Designing a minibinder for a clostridial DUF7662 protein

The target is a DUF7662 domain-containing protein from Clostridia.

Target sequence: MEYERIILELMERIGRLEERVERLENHAGEPTAQGDATALQCGKKYRTLKSYLEQSGGQTVELSFRKVEEILRFKLPESAFRHREFWSNTTSHPIAVSWLSAGYETVRVDMGKEQIVLERKQ

Starting minibinder: SPPDTMELINVKRSKEGDYHILYFTLKHYKASAGKTYYPKYKANVKEDGDYLDIWIYKLDENGNPEKSYFFRLLKQ

The two are predicted to dock like this:
Amino acid sequence: MEYERIILELMERIGRLEERVERLENHAGEPTAQGDATALQCGKKYRTLKSYLEQSGGQTVELSFRKVEEILRFKLPESAFRHREFWSNTTSHPIAVSWLSAGYETVRVDMGKEQIVLERKQ
Amino acid sequence: SPPDTMELINVKRSKEGDYHILYFTLKHYKASAGKTYYPKYKANVKEDGDYLDIWIYKLDENGNPEKSYFFRLLKQ
């Protein structure tokens, strides 16, 4: 299989998508329409979380909020520690696009233990 | 001025389980900047029945994923 030709075509698509994503990120705060989780574009900020989930490969993944910060390499906002809805499975939350596009959903959020549980949807 | 051009260079291939792994550099001429860039990428390719699943990761200067994309393609 000649994956290089296919990958080159995808790099051209990525170039066009990056221009569009940059425009959308410059309009931060606007809700985005939901989409197919496997087709979603994960933005730059939360990409390491998406990659972690894709590479870890488990059916069930438990992550503390601290572990999420370690994966992201930055501190989560106060809302992550105060509001369960921060962790909701909605494409209007850029962080959720990271796990949704990796094929996962949050299935449990424990604010007291500061922990989430993700399960692979496929 | 000419359009953007792209070429995969320095391609290294391996296989890990069900994944075909490619590391490569994208030689990317950006017409808007009049300049060529050489970002590095990793692609993970998995054949899944009628589908080809491809994860593409843009790598930072330390080789860590900085940005990623997923494509599900229907095989021909």

All structures and binding effects here are predictions, drawn from evaluating modelled interfaces rather than from measurements.

Q: What happens with E47F on the binder's strand 5 and R72K on strand 7?

A: The predicted effect is negative. Glu47 had hydrogen-bonded to target Tyr3, which phenylalanine cannot do, while Arg72 had no stable partner. The model cannot place this variant with confidence, so neither swap can be singled out. The starting design remains the incumbent, the best so far.

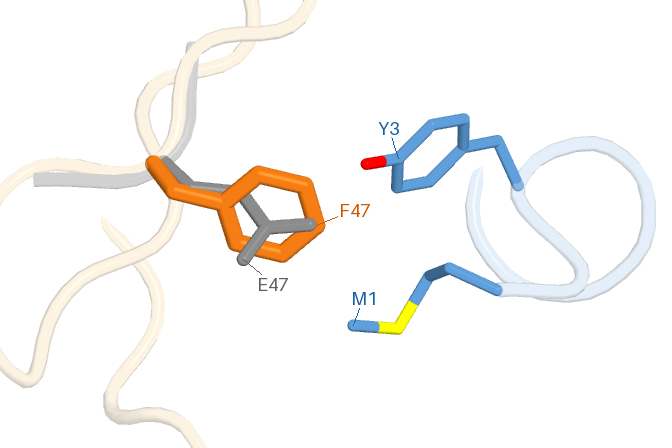
E47F is overlaid on the earlier pose near target Met1 and Tyr3, with the old side chain gray, the new one orange and target residues blue. Each close-up shows one of several predicted models, with close polar atoms joined by dashes; only those that persist from model to model count as bonds in the text.

Q: What does A43P, on strand 5, do?

A: By the model, this variant is about as likely to bind as the incumbent. Proline rests against target Ile7 just as alanine did, though the pose shifts and binder Leu8 loses touch with Ile7. Either compact side chain seems adequate here. The swap is not kept.

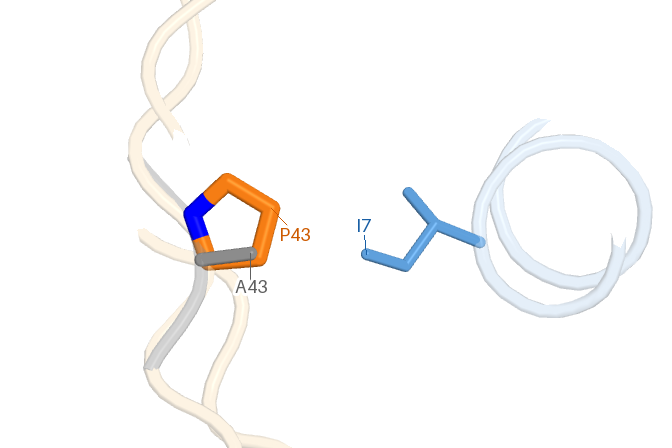
A43P is shown beside target Ile7.

Q: How does the pair R13E, on strand 2, and N44E, on strand 5, fare?

A: The predicted effect is positive, and both swaps enter the incumbent. Binder Arg13 had a salt bridge with target Glu4, so glutamate there brings like charges together. But Glu44, replacing an asparagine with no regular contact, forms a salt bridge with target Arg73. In the shifted pose, binder Tyr19 also hydrogen-bonds to Arg73, and binder Lys46 pairs with target Glu70. This new polar patch may outweigh the lost bridge, although neither swap is tested alone.

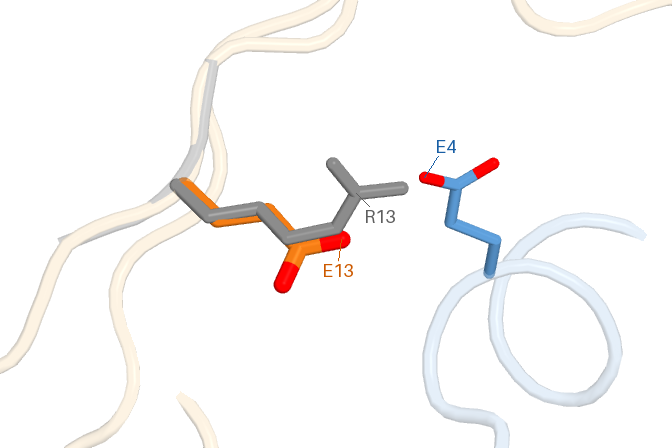
R13E is shown beside target Glu4.

Q: What comes of V45F on strand 5?

A: The variant is less likely to bind, by the model, and is dropped. Valine lay against target Tyr3, and phenylalanine reaches Ile7 as well. However, the binder loses hydrogen bonds from Glu47 to target Tyr3 and from the Phe70 backbone to target Gln55, along with Leu73's contact with target Leu10. The ring may be too bulky for its neighbours to stay seated.

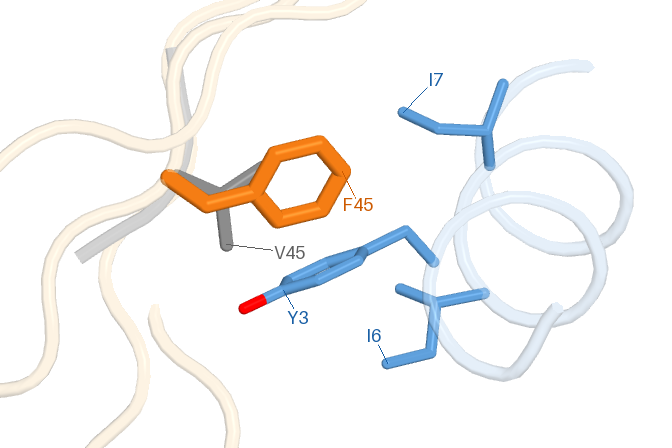
V45F is shown with target Tyr3, Ile6 and Ile7.

Q: What about Y51H on strand 6 together with R72H on strand 7?

A: The model makes this variant more likely to bind, and it becomes the incumbent. Binder Arg72 had come to sit near target Lys67, positive beside positive. Mostly neutral His72 instead nestles against target Tyr52 and Gln55, with a backbone hydrogen bond to Gln55. His51 only grazes target Gln55 and Ser56, where tyrosine had no lasting contact. Some hydrogen bonds go, while new ones link binder Tyr19 to target Glu70 and binder Asp48 to target Tyr52. Relief of repulsion is a plausible cause, but the swaps share the credit.

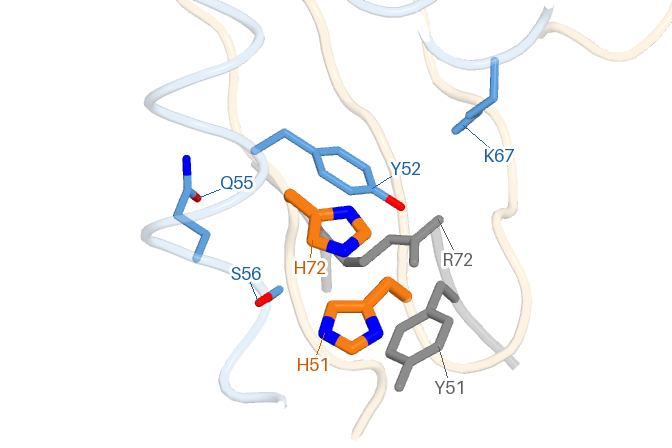
R72H and Y51H are shown with target Tyr52, Gln55, Ser56 and Lys67.

Q: How does the design respond to D53V on strand 6?

A: The predicted effect is strongly negative, so Asp53 stays. The aspartate formed a salt bridge with target Lys67, despite lying near target Glu70. Valine touches target His83 instead, in a shifted pose where binder Tyr19 loses its hold on Glu70 and Arg73. The charge pair probably helps position this side of the binder.

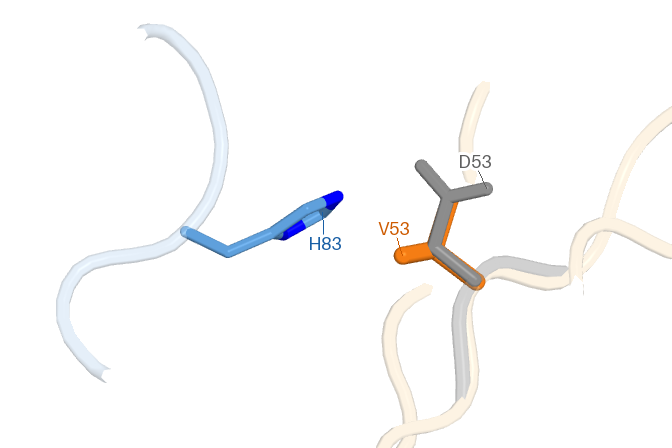
D53V is shown beside target His83.

Q: What follows from V11H, in the loop after strand 1?

A: This variant is far less likely to bind, by the model, and is discarded. Histidine leans on target Glu4 as valine did. Elsewhere, binder Leu22, Asp48 and Phe70 lose contacts with target Tyr3, Tyr52 and Thr48, respectively. A larger side chain may unsettle the fit, though the local contact does not explain so large a drop.

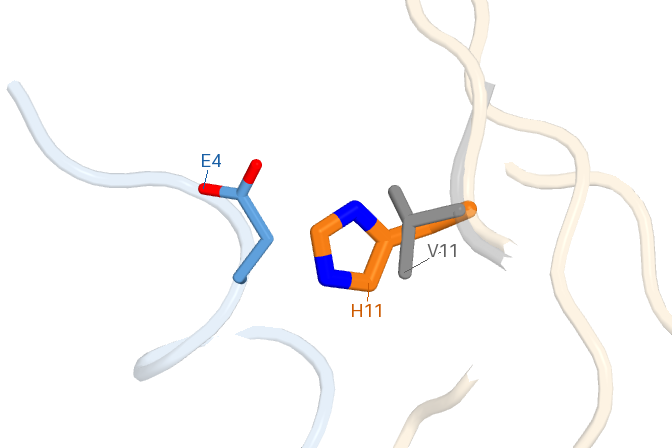
V11H is shown beside target Glu4.

Q: What is the result of W55R on strand 6?

A: Its predicted effect is negative, and the incumbent stands. Tryptophan spread its broad ring over target Glu70, Ile71 and Arg73. Arginine hydrogen-bonds to the Ile71 backbone and still touches Arg73, but puts a positive charge beside it. Binder Tyr19 also loses its bonds to Glu70 and Arg73. A neutral aromatic surface seems to suit this patch better.

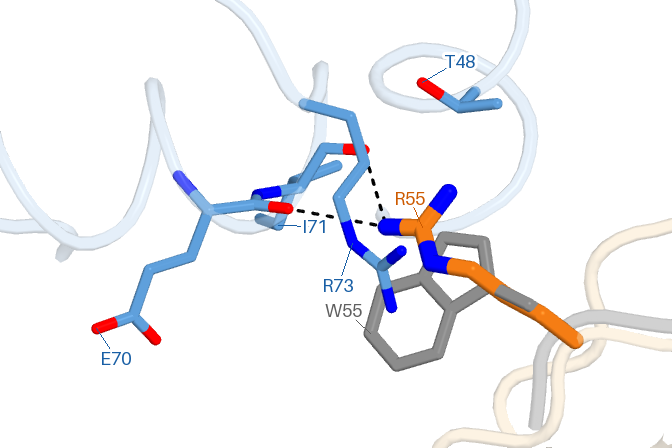
W55R is shown with target Thr48, Glu70, Ile71 and Arg73.

Q: How do Y19H on strand 3 and F71Y on strand 7 perform together?

A: The model finds the variant much less likely to bind, and the pair is rejected. Binder Tyr19 hydrogen-bonded to target Glu70 and Arg73, whereas the shorter histidine merely brushes Arg73. Binder Tyr71 keeps phenylalanine's contacts with target Leu10 and Ile14, trading target Arg13 for Gln55. The lost hydrogen bonds look like the greater cost, but this variant alone cannot separate the swaps.

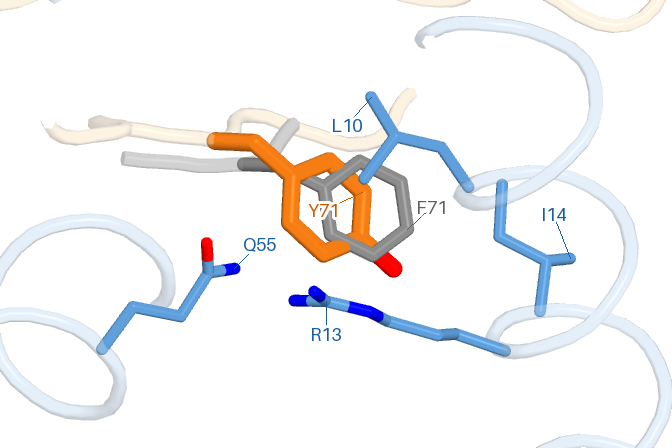
F71Y is shown with target Leu10, Arg13, Ile14 and Gln55.

Q: What does I56R on strand 6 bring?

A: The predicted effect is roughly neutral, and the swap is not adopted. Isoleucine sat among the target's hydrophobic Leu10, Met11 and Ile14. Arginine forms a salt bridge with target Glu18 and touches Val21, but in a different pose. The tie therefore compares different arrangements and does not show that the hydrophobic patch accepts a charge.

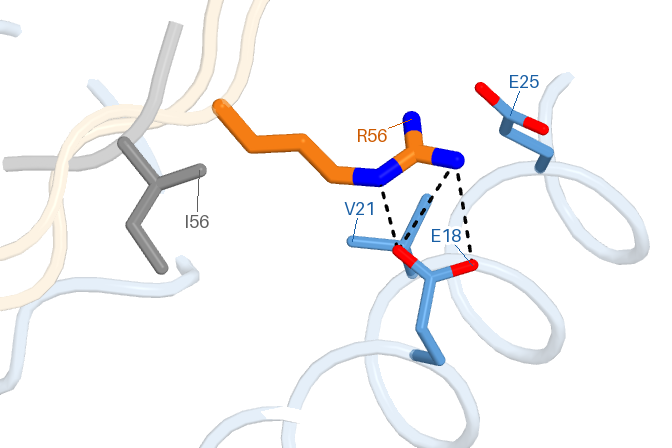
I56R is shown with target Glu18, Val21 and Glu25.

Q: What happens when E47D on strand 5 joins F71M on strand 7?

A: By the model, binding becomes far less likely, so neither is kept. Binder Glu47 had only a faint contact with target Tyr3, while Phe71 lay across target Leu10, Arg13 and Ile14. Exchanging that rigid ring for flexible methionine may be the larger disturbance, but with no reliable pose and two swaps, the cause is uncertain.

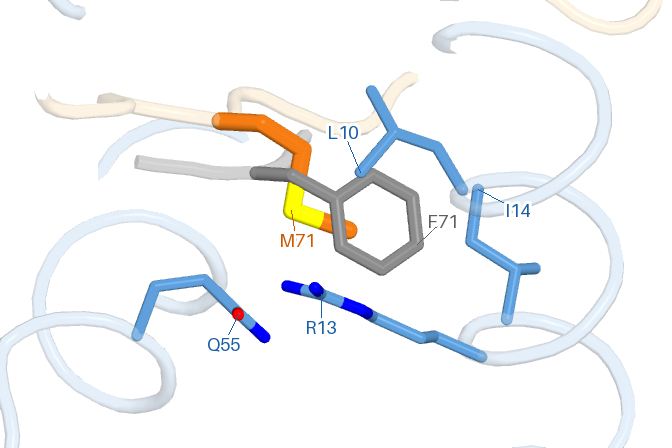
F71M is shown with target Leu10, Arg13, Ile14 and Gln55.

Q: How does W55Q on strand 6 turn out?

A: The predicted effect is strongly negative, and tryptophan stays. Glutamine finds no consistent partner where the ring covered target Glu70, Ile71 and Arg73. The pose shifts, separating binder Tyr19 from Arg73 and binder Leu22 from target Tyr3. Since uncharged glutamine also falls short, the ring's surface probably matters beyond simply avoiding repulsion.

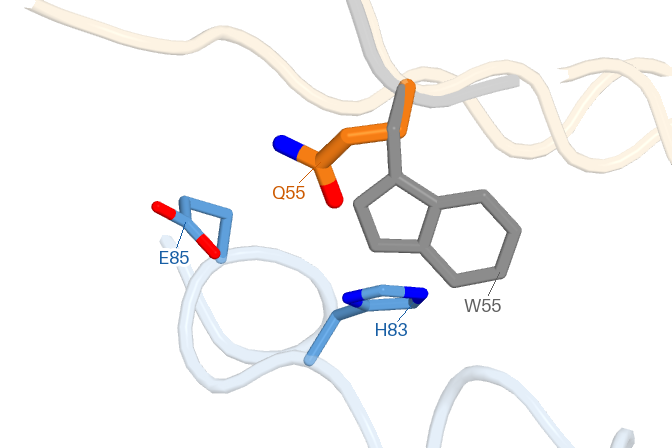
W55Q is shown with target His83 and Glu85.

Q: What difference does E44D on strand 5 make?

A: The variant is less likely to bind, by the model, and is set aside. Aspartate keeps the salt bridge with target Arg73, but binder Tyr19 loses its hydrogen bonds to Glu70 and Arg73, and binder Asp48 its bond to target Tyr52. Glutamate's extra carbon may let the bridge form without straining the surrounding network.

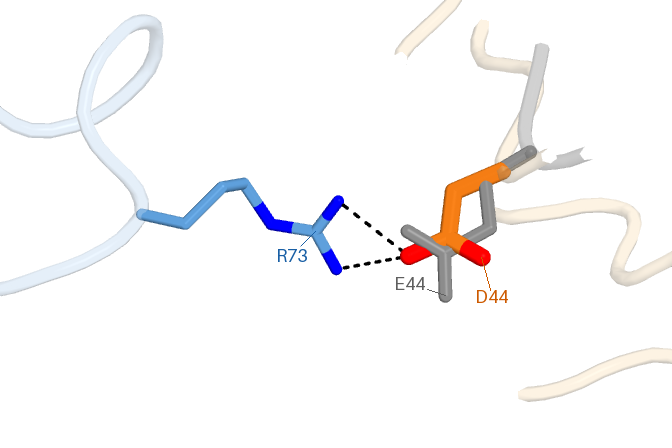
E44D is shown beside target Arg73.

Q: And V11K, in the loop after strand 1?

A: A negative predicted effect leaves the incumbent in place. Lysine keeps valine's contact with target Glu4, adds a salt bridge to it and reaches target Met1. Yet, as with histidine, binder Leu22 leaves target Tyr3 and binder Asp48 loses its bond to target Tyr52. A small side chain apparently serves the overall fit better than an extra charge pair.

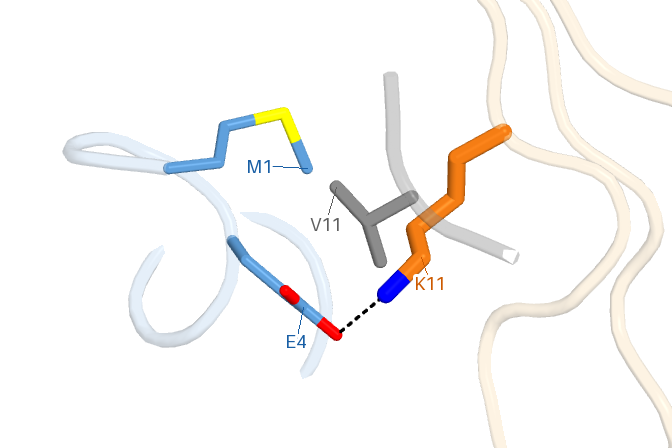
V11K is shown with target Met1 and Glu4.

Q: What does L52Y on strand 6 achieve?

A: The predicted likelihood of binding is essentially unchanged, and leucine is retained. The new tyrosine preserves the contact with target Tyr3, adds Ile6 and hydrogen-bonds to target Glu2. There seems to be room here, but bonds near an exposed chain end may gain little over bonds to water.

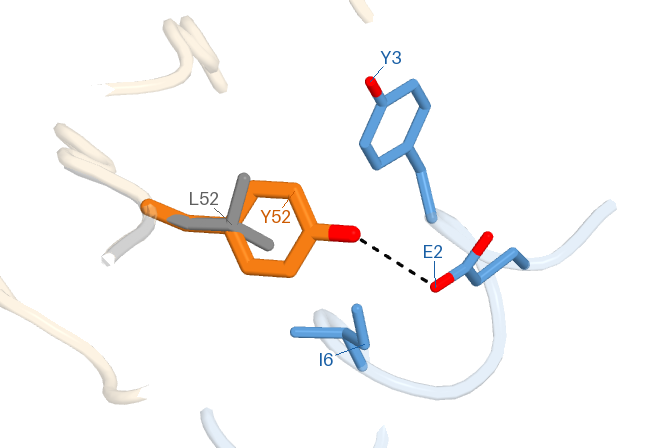
L52Y is shown with target Glu2, Tyr3 and Ile6.

Q: How does F24W on strand 3 do alongside W55Q on strand 6?

A: The predicted effect is negative, and the pair is dropped. Binder Trp24 touches target Ile7 and Met11 as phenylalanine did. Binder Gln55 gives up tryptophan's contacts with target Glu70, Ile71 and Arg73, and only skims target Ser56 and Gly58. The decline is milder than with W55Q alone, so F24W may compensate in part, though its contacts do not show how.

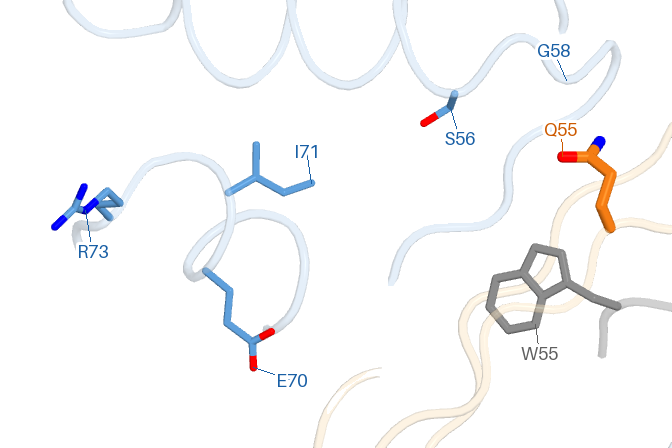
W55Q is shown with target Ser56, Gly58, Glu70, Ile71 and Arg73.

Q: What comes of combining Y41F on strand 5 with D53F on strand 6?

A: This variant is much less likely to bind, by the model, and is not kept. Binder Phe41 preserves tyrosine's contact with target Met11. Phe53 forfeits the salt bridge with target Lys67 and meets target Pro77 in a shifted pose, again breaking binder Tyr19's hydrogen bonds. The resemblance to D53V points to the missing aspartate, although Y41F may contribute.

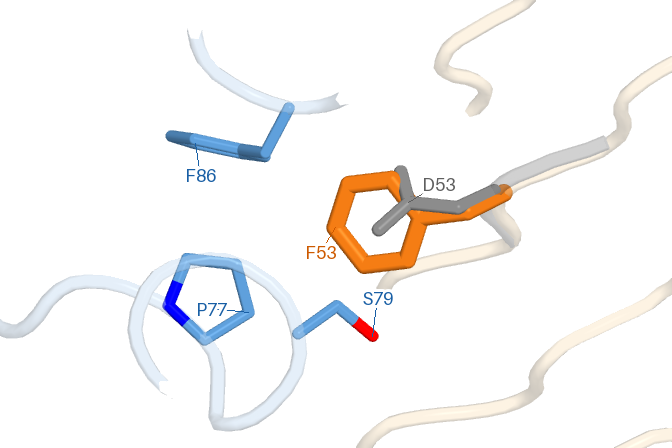
D53F is shown with target Pro77, Ser79 and Phe86.

Q: What does F71Y on strand 7 do by itself?

A: The predicted effect is positive, making this variant the incumbent. Tyrosine stays on target Leu10 and Ile14 while leaving target Arg13. Binder His51 gains a hydrogen bond to the backbone of target Gln55, and binder Asp53 no longer crowds target Glu70. The hydroxyl has no evident partner, so the benefit may be indirect. This also implicates Y19H in the earlier pair's decline.

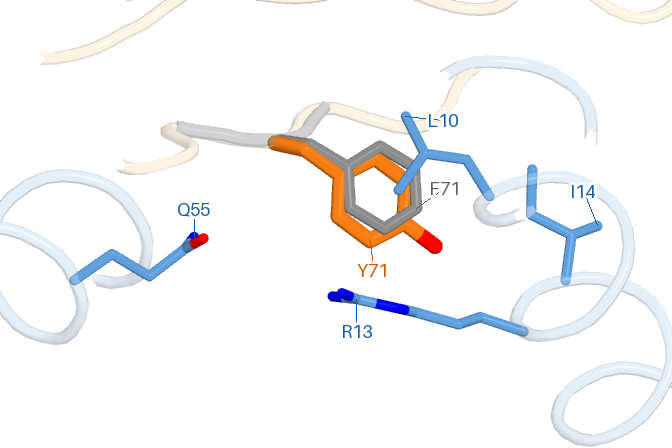
F71Y is shown with target Leu10, Arg13, Ile14 and Gln55.

Q: How does F24Y on strand 3 fare?

A: The variant is more likely to bind, by the model, and takes over as incumbent. Tyrosine rests on target Ile7 and Met11 just as phenylalanine did, so the contacts leave the gain unexplained.

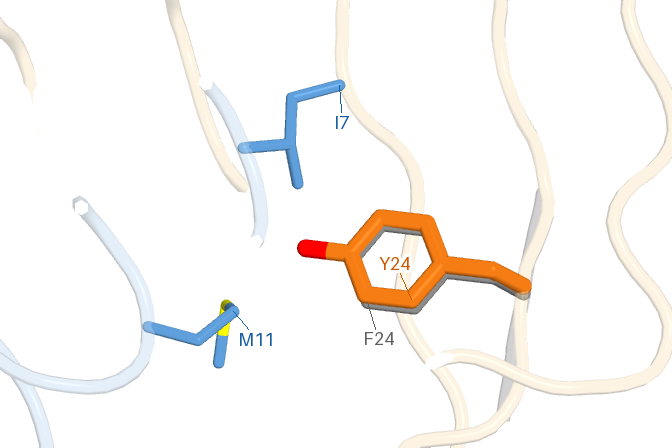
F24Y is shown with target Ile7 and Met11.

The best design overall carries R13E, F24Y, N44E, Y51H, F71Y and R72H. By the model, it is far more likely to bind than the start, and its predicted interface is confident.

Final sequence: SPPDTMELINVKESKEGDYHILYYTLKHYKASAGKTYYPKYKAEVKEDGDHLDIWIYKLDENGNPEKSYFYHLLKQ

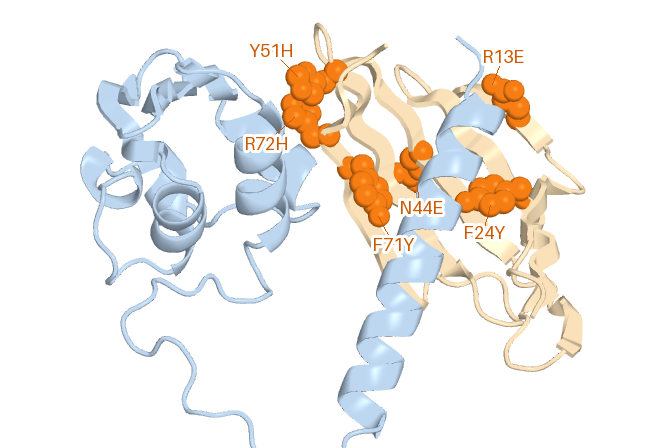
The final complex shows the target in pale blue, the binder in pale orange and the side chains changed from the start as orange spheres.

The predictions favor a hydrophobic sheet against the target's helical Tyr3, Ile7, Leu10, Met11 and Ile14. The binder supplies it through aliphatic Leu8, Leu22, Ile54 and Ile56, compact Ala43 and Val45, and tyrosines at 24 and 71.

They also favor a polar network around target Lys67, Glu70 and Arg73: aspartate at binder position 53, full-length glutamate at 44, lysine at 46, tyrosine at 19 and tryptophan's broad ring at 55. Histidines at binder positions 51 and 72, tested only together, suit target Tyr52, Gln55 and Ser56.

The changes to avoid, by these predictions, are larger side chains at binder positions 11 and 45, shorter ones at 19 and 44, and loss of the ring at 55 or the negative charge at 53. An added local contact seldom appears to pay when it disturbs the network around it.